# Designing a minibinder against TsaE

The surface this binder covers on its target, the Flavobacteriales tRNA threonylcarbamoyladenosine biosynthesis protein TsaE, comprises the N-terminal strand, an adjoining helix and a strand near the C-terminus. All structures here, and all verdicts on whether binding rises, falls or holds, come from computation rather than measurement.

Target sequence: MTKYINYSIEEIGRTAKIILSLNPSAKIFIFNGEMGSGKTTIIKAIIKELGYEGTVSSPTFPIINEYLNGDKIYHFDFYRIKSRDELLDIGIDEYISSNDWCFIEWPNLIIDMLPDKHIELNIDIISSDNRKLRISYL

Starting binder, 68 residues: NKNKIIHSEEEFEKELDKENGFVYYEKALKMFLKLLKKMLKQGILYTAKELIEMFKKMHKEYEEALKQ

In silico complex, binder last:
Amino acid sequence: MTKYINYSIEEIGRTAKIILSLNPSAKIFIFNGEMGSGKTTIIKAIIKELGYEGTVSSPTFPIINEYLNGDKIYHFDFYRIKSRDELLDIGIDEYISSNDWCFIEWPNLIIDMLPDKHIELNIDIISSDNRKLRISYL
Amino acid sequence: NKNKIIHSEEEFEKELDKENGFVYYEKALKMFLKLLKKMLKQGILYTAKELIEMFKKMHKEYEEALKQ
Repeated sequence: MTKYINYSIEEIGRTAKIILSLNPSAKIFIFNGEMGSGKTTIIKAIIKELGYEGTVSSPTFPIINEYLNGDKIYHFDFYRIKSRDELLDIGIDEYISSNDWCFIEWPNLIIDMLPDKHIELNIDIISSDNRKLRISYL
Repeated sequence: NKNKIIHSEEEFEKELDKENGFVYYEKALKMFLKLLKKMLKQGILYTAKELIEMFKKMHKEYEEALKQ
């Protein structure tokens, strides 16, 4: 399944709700887009919609984990990662298989490791205030 | 300008990109673009507003068909 949505920054909360509604069983989200496309911004809006209100330090990465009612939320940014071996060293395969929330920026090195139930988001800049999402999922 | 007459698929898609918050299937868009291409070849022209309304209606029917 592939869907499109256009949004402005003022609509980011509503857009986050829509993204979460598309496949309720999927907890792995990968984000493609140029630097400055708003990947981190939409991820933060999605995490806020899940009910996460604080930041929890992770010894593995500066990763935000902690969701009310026991769910863990991981935000990964692989921009500076050079090899898959670095990701295997941190146990990325264990995070992806854990049934916890994973929001992954710059996912190229791990695409073939993802479960079938992941959601792929591609963010295009339409204008300074407007974005187009292409959302692919099973 | 929603009253603009649309002469190409690309012009329609640019006007559709202004429809914030509208969620649609890629396959439904591809089906509609094929229809639009046929109408343009026949000299049948619509405004952006009319085409967006037609696409939203076709998309609703597409969604209902997926539930069956």

Each round applies one or more swaps to the baseline, the best binder so far.

## Round 1

Problem: In the binder's loop, Tyr24 pairs backbones with target Tyr4 and rests against it, while Tyr25 lies on target Met1 and Lys3. What does Tyr24Trp/Tyr25Ser do?

Solution: Predicted binding is weaker. No reliable pose emerges, so the effect of enlarging one ring cannot be separated from that of removing the other.

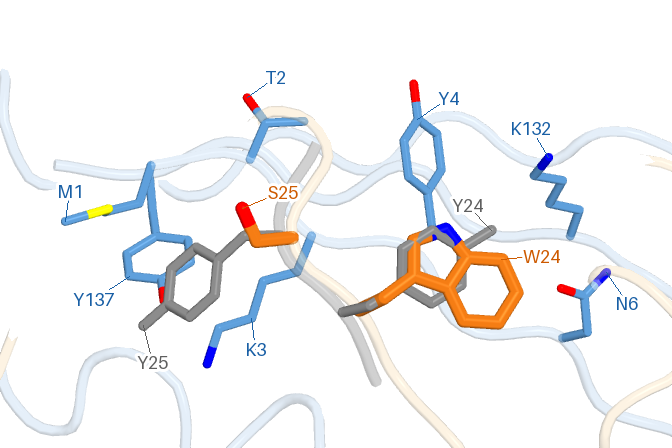
Tyr24Trp/Tyr25Ser is overlaid on the baseline pose near target Met1, Lys3 and Tyr4, with old side chains gray, new ones orange and target residues blue. These views use one predicted model apiece and draw its polar contacts as dashes; the text follows the consensus of the predictions, so the two can differ.

## Round 2

Problem: Binder loop residue Asn20 touches target Tyr7 and hydrogen-bonds to Glu11 and Asn130; Tyr25 covers target Met1 and Lys3. How does Asn20Glu/Tyr25Ser fare?

Solution: The pair is computed to be unfavorable, and the binder's placement is uncertain. Target Glu11 may repel the new carboxylate.

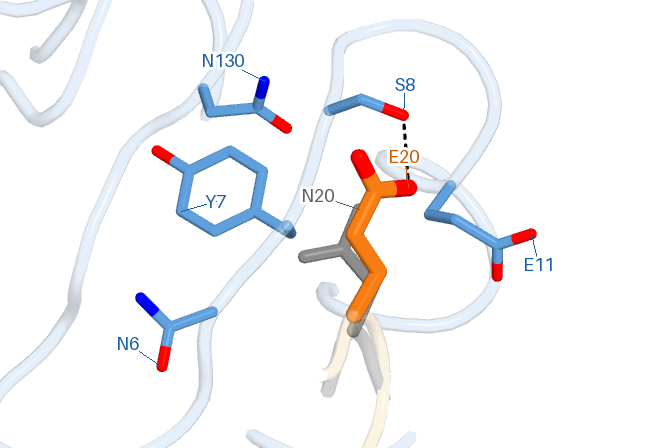
Asn20Glu appears beside target Tyr7, Glu11 and Asn130.

## Round 3

Problem: Binder Asp17, in helix 1, and Glu26, in helix 2, form salt bridges with target Lys132 and Arg134 respectively. Tyr24 lies against target Tyr4. What follows from Asp17Asn/Tyr24Ala/Glu26Lys?

Solution: Predicted affinity is lower, with no dependable pose. Neutralizing one acid, reversing the other's charge and removing a ring could each contribute.

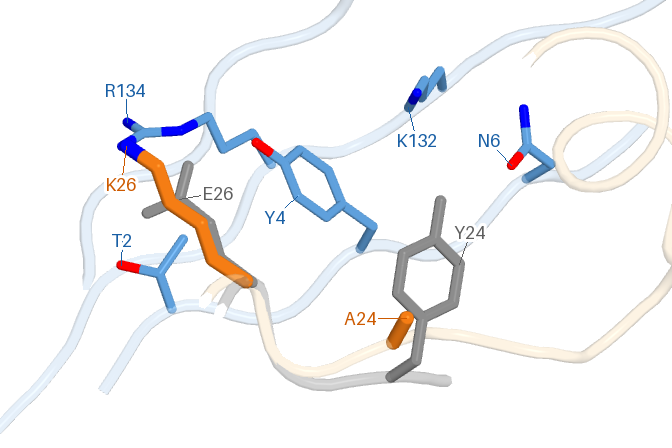
Glu26Lys and Tyr24Ala are overlaid on the baseline pose near target Tyr4, Lys132 and Arg134.

## Round 4

Problem: Binder Asn20 sits among target Tyr7, Glu11 and Asn130, hydrogen-bonding to the last two. What happens with Asn20His alone?

Solution: Predicted binding is much stronger, and this becomes the baseline. His20 keeps the hydrogen bond to Glu11 and nestles against target Asn6, Tyr7, Glu11 and Asn130. Its predecessor's bond to Asn130 is gone, but binder Asp17 gains a backbone hydrogen bond to that residue. The imidazole ring probably fills the site better while still offering the acid a donor.

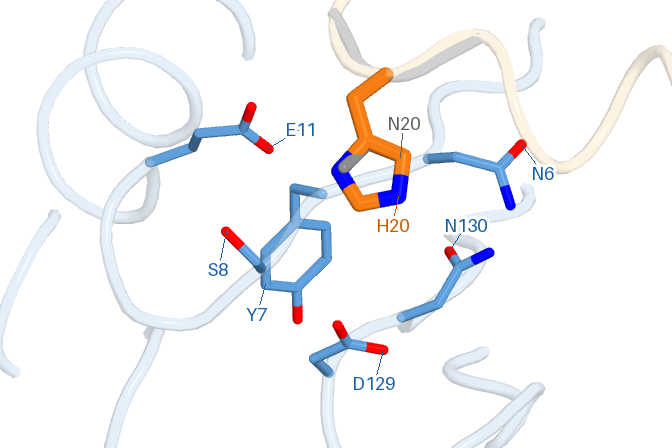
Asn20His is shown among target Asn6, Tyr7, Glu11 and Asn130.

## Round 5

Problem: Binder His20 now bonds to target Glu11, and Tyr25 still rests on target Met1 and Lys3. What is the effect of His20Pro/Tyr25Asp?

Solution: It is predicted to impair binding severely. Pro20 only grazes target Asn6 and Glu11, Asp17 loses its bond to target Asn130, and Val23 leaves target Lys3. A salt bridge from Asp25 to Lys3 and new backbone hydrogen bonds to target Asn6 and Arg14 apparently cannot compensate.

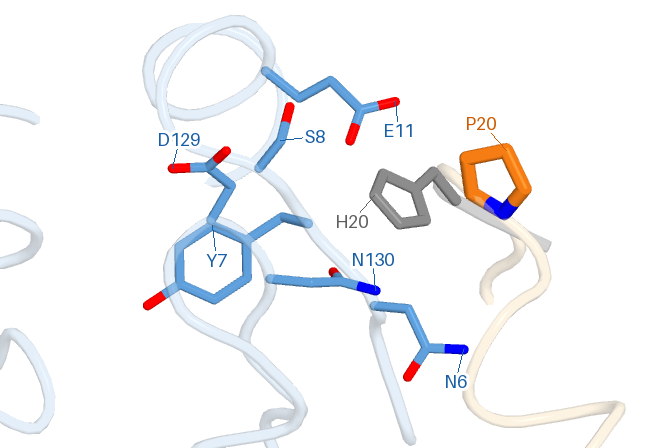
His20Pro is drawn with target Asn6, Glu11 and Asn130.

## Round 6

Problem: Binder loop residue Gly21 pairs backbones with target Asn6. Glu26 does so with target Thr2 and also hydrogen-bonds to Tyr4. How does Gly21Tyr/Glu26Trp compare?

Solution: Predicted affinity is far lower, and no convincing complex forms. Either bulky ring might disturb the backbone pairing, particularly where glycine's small size and flexibility are lost.

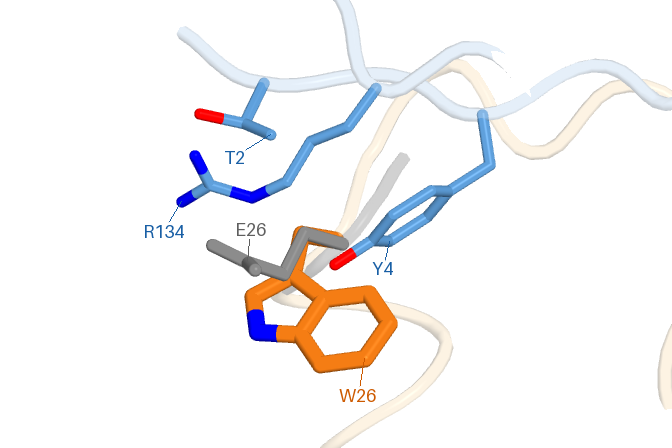
Glu26Trp is overlaid on the baseline pose beside target Thr2, Tyr4 and Arg134.

## Round 7

Problem: Binder Tyr24 meets target Tyr4 through both packing and a backbone hydrogen bond. What does Tyr24Val do?

Solution: This single swap is computed to be highly unfavorable, leaving no trustworthy pose. Valine can make the same backbone bond, which suggests that the tyrosine side chain itself matters.

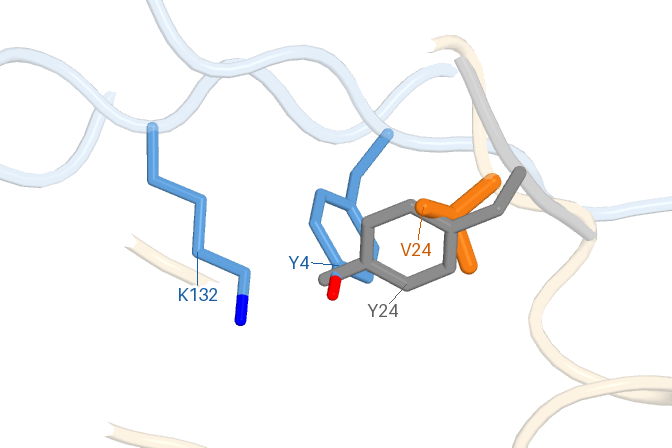
Tyr24Val appears with target Tyr4 and Lys132.

## Round 8

Problem: Binder Asp17 forms a salt bridge with target Lys132, His20 bonds to target Glu11, and Gly21 pairs with target Asn6. What comes of Asp17Glu/His20Lys/Gly21Ile?

Solution: Predicted binding is much weaker, with the pose unresolved. The charges still complement the target, so side-chain length or crowding may be responsible.

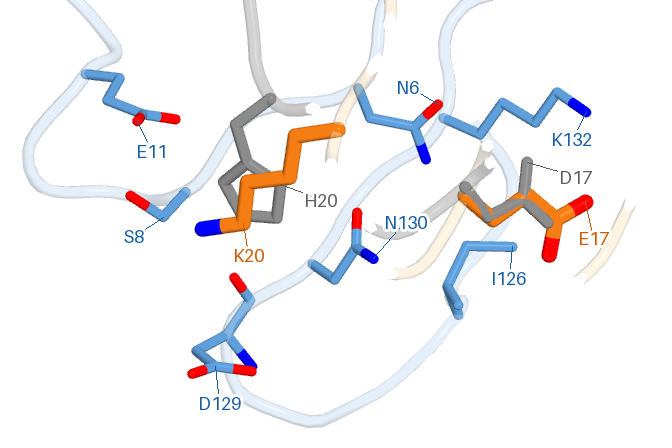
His20Lys and Asp17Glu are overlaid on the baseline pose near target Glu11, Asn130 and Lys132.

## Round 9

Problem: Binder His20 contacts target Asn6, Tyr7, Glu11 and Asn130, while Tyr25 covers target Met1 and Lys3. How does His20Glu/Tyr25Asp fare?

Solution: Predicted affinity is far lower. Asp25 again bridges to Lys3, but Glu20 trades histidine's contacts for a hydrogen bond to target Ser8. Lost packing and repulsion from Glu11 are plausible causes.

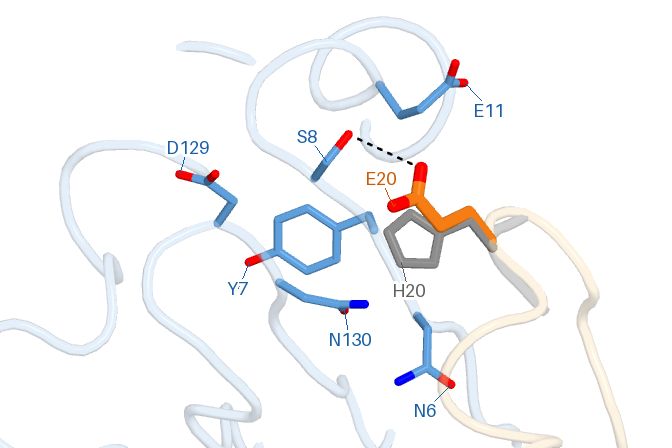
His20Glu is shown near target Ser8, Glu11 and Asn130.

## Round 10

Problem: Binder loop residue Val23 tucks against target Lys3, Ile5 and Ile18. Asp17 pairs with target Lys132, and Glu26 with target Thr2 and Tyr4. What does Asp17Tyr/Val23Asn/Glu26Lys do?

Solution: The combination is predicted to impair binding greatly, and the binder cannot be placed reliably. Removing both acids may hurt, as may putting a polar amide against isoleucines.

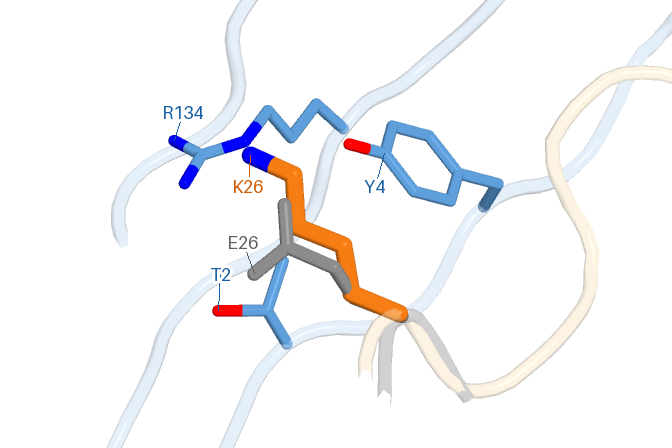
Glu26Lys is overlaid on the baseline pose by target Thr2, Tyr4 and Arg134.

## Round 11

Problem: Binder His20 bonds to target Glu11, Tyr25 touches target Met1 and Lys3, and Lys34 in helix 2 has no lasting target contact. What about His20Pro/Tyr25Phe/Lys34Pro?

Solution: These swaps are computed to be very unfavorable, and no clear pose results. Proline removes the donor at position 20 and may also break helix 2 at position 34.

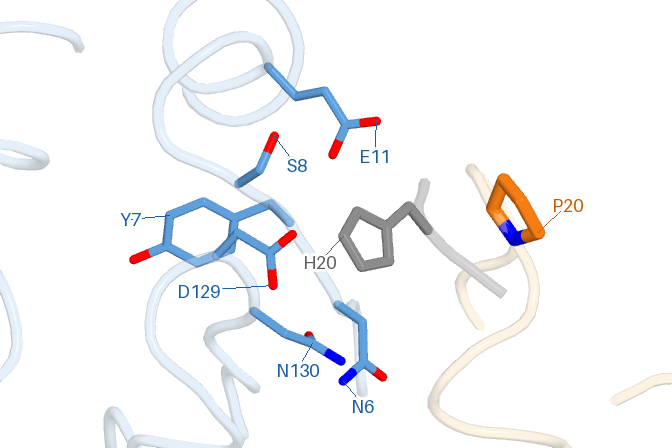
His20Pro is overlaid on the baseline pose among target Tyr7, Glu11 and Asn130.

## Round 12

Problem: Neither binder Glu13, in helix 1, nor Lys30, in helix 2, consistently touches the target. What is the effect of Glu13Ile/Lys30Glu?

Solution: Predicted affinity is higher, and both swaps join the baseline. Ile13 merely brushes target Lys132 and Glu30 makes no regular contact, so the contacts do not explain the gain.

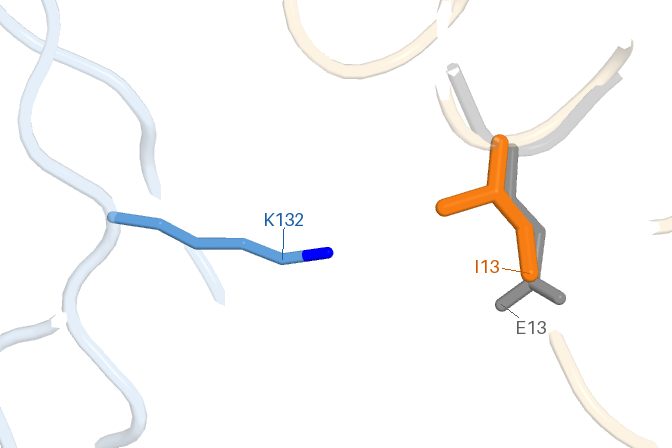
Glu13Ile is drawn with target Lys132.

## Round 13

Problem: Binder loop residue Phe22 makes only glancing contact with target Tyr4 and Ile5. What happens with Phe22His?

Solution: Predicted binding is much weaker, without a credible pose. Such light contacts hardly account for this. Phenylalanine may instead support the loop's shape in a way that the more polar histidine cannot.

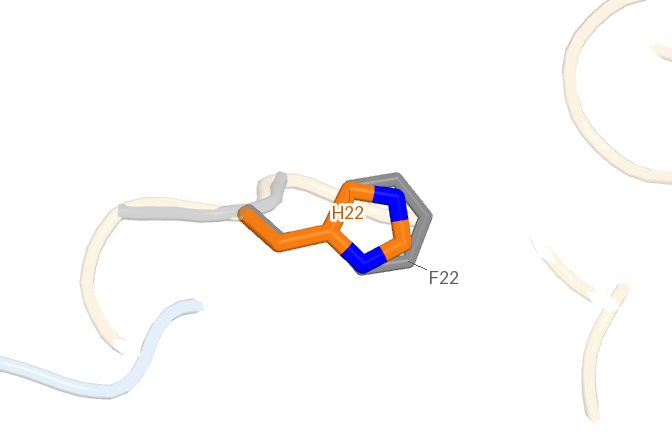
Phe22His is shown with no target residue close enough to draw.

## Round 14

Problem: Binder Tyr25 rests on target Met1 and Lys3, while Gln42 in helix 2 and Leu45 in the following loop lack stable target contacts. How does Tyr25Ser/Gln42Lys/Leu45Lys compare?

Solution: It is predicted to improve binding, and all three swaps are carried forward. Ser25 just skims target Thr2 and Lys3, neither new lysine engages the target, and binder Glu26 loses its salt bridge to target Arg134. The contacts leave the gain unexplained. The ring at position 25 is dispensable here, which points toward the accompanying swaps as the trouble in rounds 1 and 2.

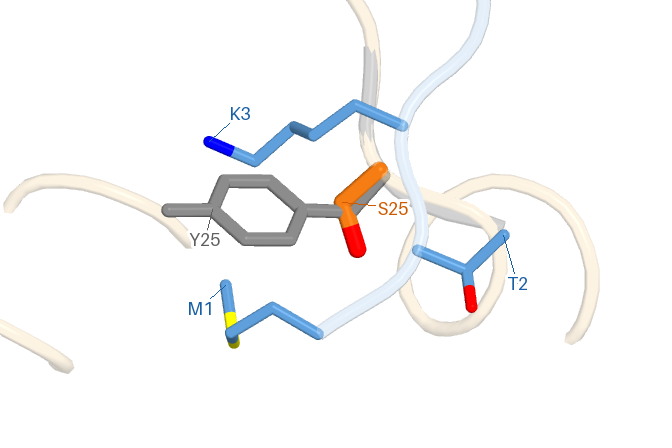
Tyr25Ser appears beside target Met1, Thr2 and Lys3.

## Round 15

Problem: Binder His20 packs among target Asn6, Tyr7 and Asn130 and bonds to Glu11; Leu66 in helix 3 has no regular target partner. What does His20Tyr/Leu66Ile do?

Solution: Predicted affinity is much lower. Tyr20 retains the packing and adds target Ser8 but lacks the Glu11 hydrogen bond, while Ile66 stays unengaged. Packing alone seems insufficient at position 20, although that swap is not isolated.

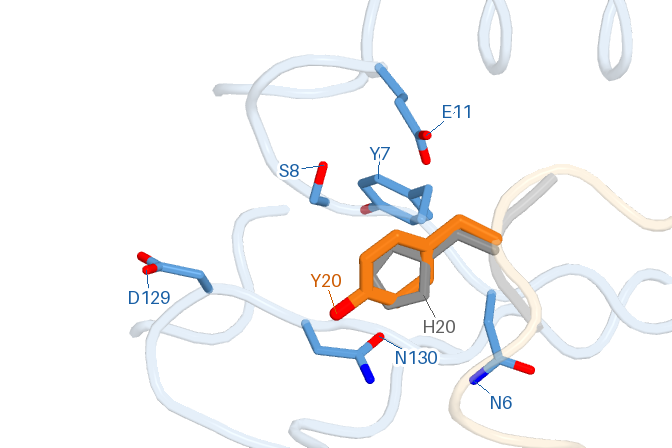
His20Tyr is shown among target Tyr7, Ser8, Glu11 and Asn130.

## Round 16

Problem: Binder His20 hydrogen-bonds to target Glu11, and Lys38 in helix 2 makes no persistent target contact. What follows from His20Leu/Lys38Glu?

Solution: The pair is computed to be strongly unfavorable and yields no settled pose. Leucine's side chain cannot hydrogen-bond and probably suits this polar site poorly.

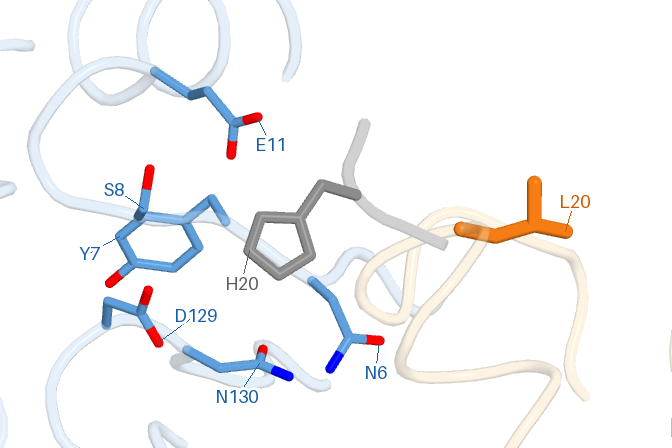
His20Leu is overlaid on the baseline pose near target Asn6, Glu11 and Asn130.

## Round 17

Problem: Binder Tyr46, in a loop, and His59, in helix 3, have no sustained contact with the target. How does Tyr46Lys/His59Asn fare?

Solution: Predicted binding is stronger, and both swaps are kept. Neither new residue engages the target, but binder Leu66 now lies against target Met1. A shift of helix 3 is one possible explanation.

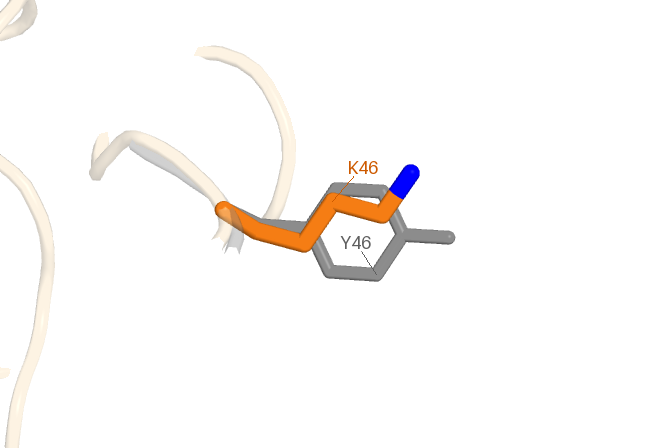
Tyr46Lys is shown with no target residue near enough to draw.

## What this target wants from a binder

The best design comes from round 17 and carries Glu13Ile/Asn20His/Tyr25Ser/Lys30Glu/Gln42Lys/Leu45Lys/Tyr46Lys/His59Asn. Its predicted binding is far stronger than the starting binder's, and its interface is modelled with confidence.

Final sequence: NKNKIIHSEEEFIKELDKEHGFVYSEKALEMFLKLLKKMLKKGIKKTAKELIEMFKKMNKEYEEALKQ

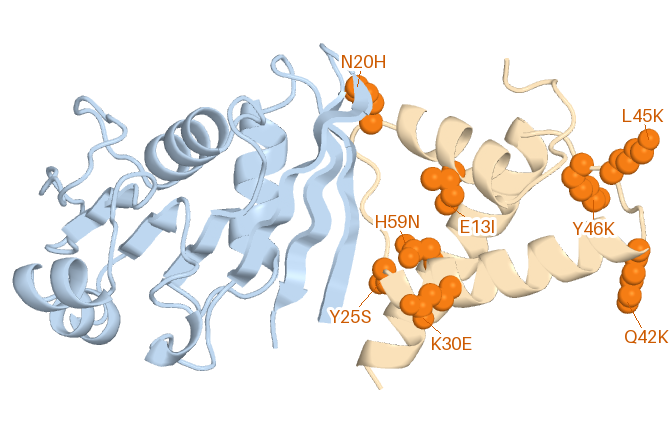
The whole final complex shows the target in pale blue and the binder in pale orange, with side chains that differ from the start as orange spheres.

The predictions favor a binder that pairs its backbone with the target's N-terminal strand, with binder Gly21, Tyr24 and Glu26 meeting target Asn6, Tyr4 and Thr2 respectively. The clearest side-chain preferences are histidine at binder position 20, combining packing with a hydrogen bond to target Glu11, tyrosine at 24 against target Tyr4, and phenylalanine at 22.

On the weaker evidence of combined swaps, they favor keeping glycine at 21, a small hydrophobic residue at 23 against target Ile5 and Ile18, and acids at 17 and 26, which bridge to target Lys132 and Arg134 in the final model. Helix 3 extends the interface, with binder Glu63 bridging to target Lys3 and Leu66 covering target Met1. Position 25 can be as small as serine.

The predictions argue against replacing His20 with acidic, purely hydrophobic or larger residues, and against stripping the ring from position 24. Swaps away from the interface feature in several predicted gains and are worth exploring, though none can be credited individually.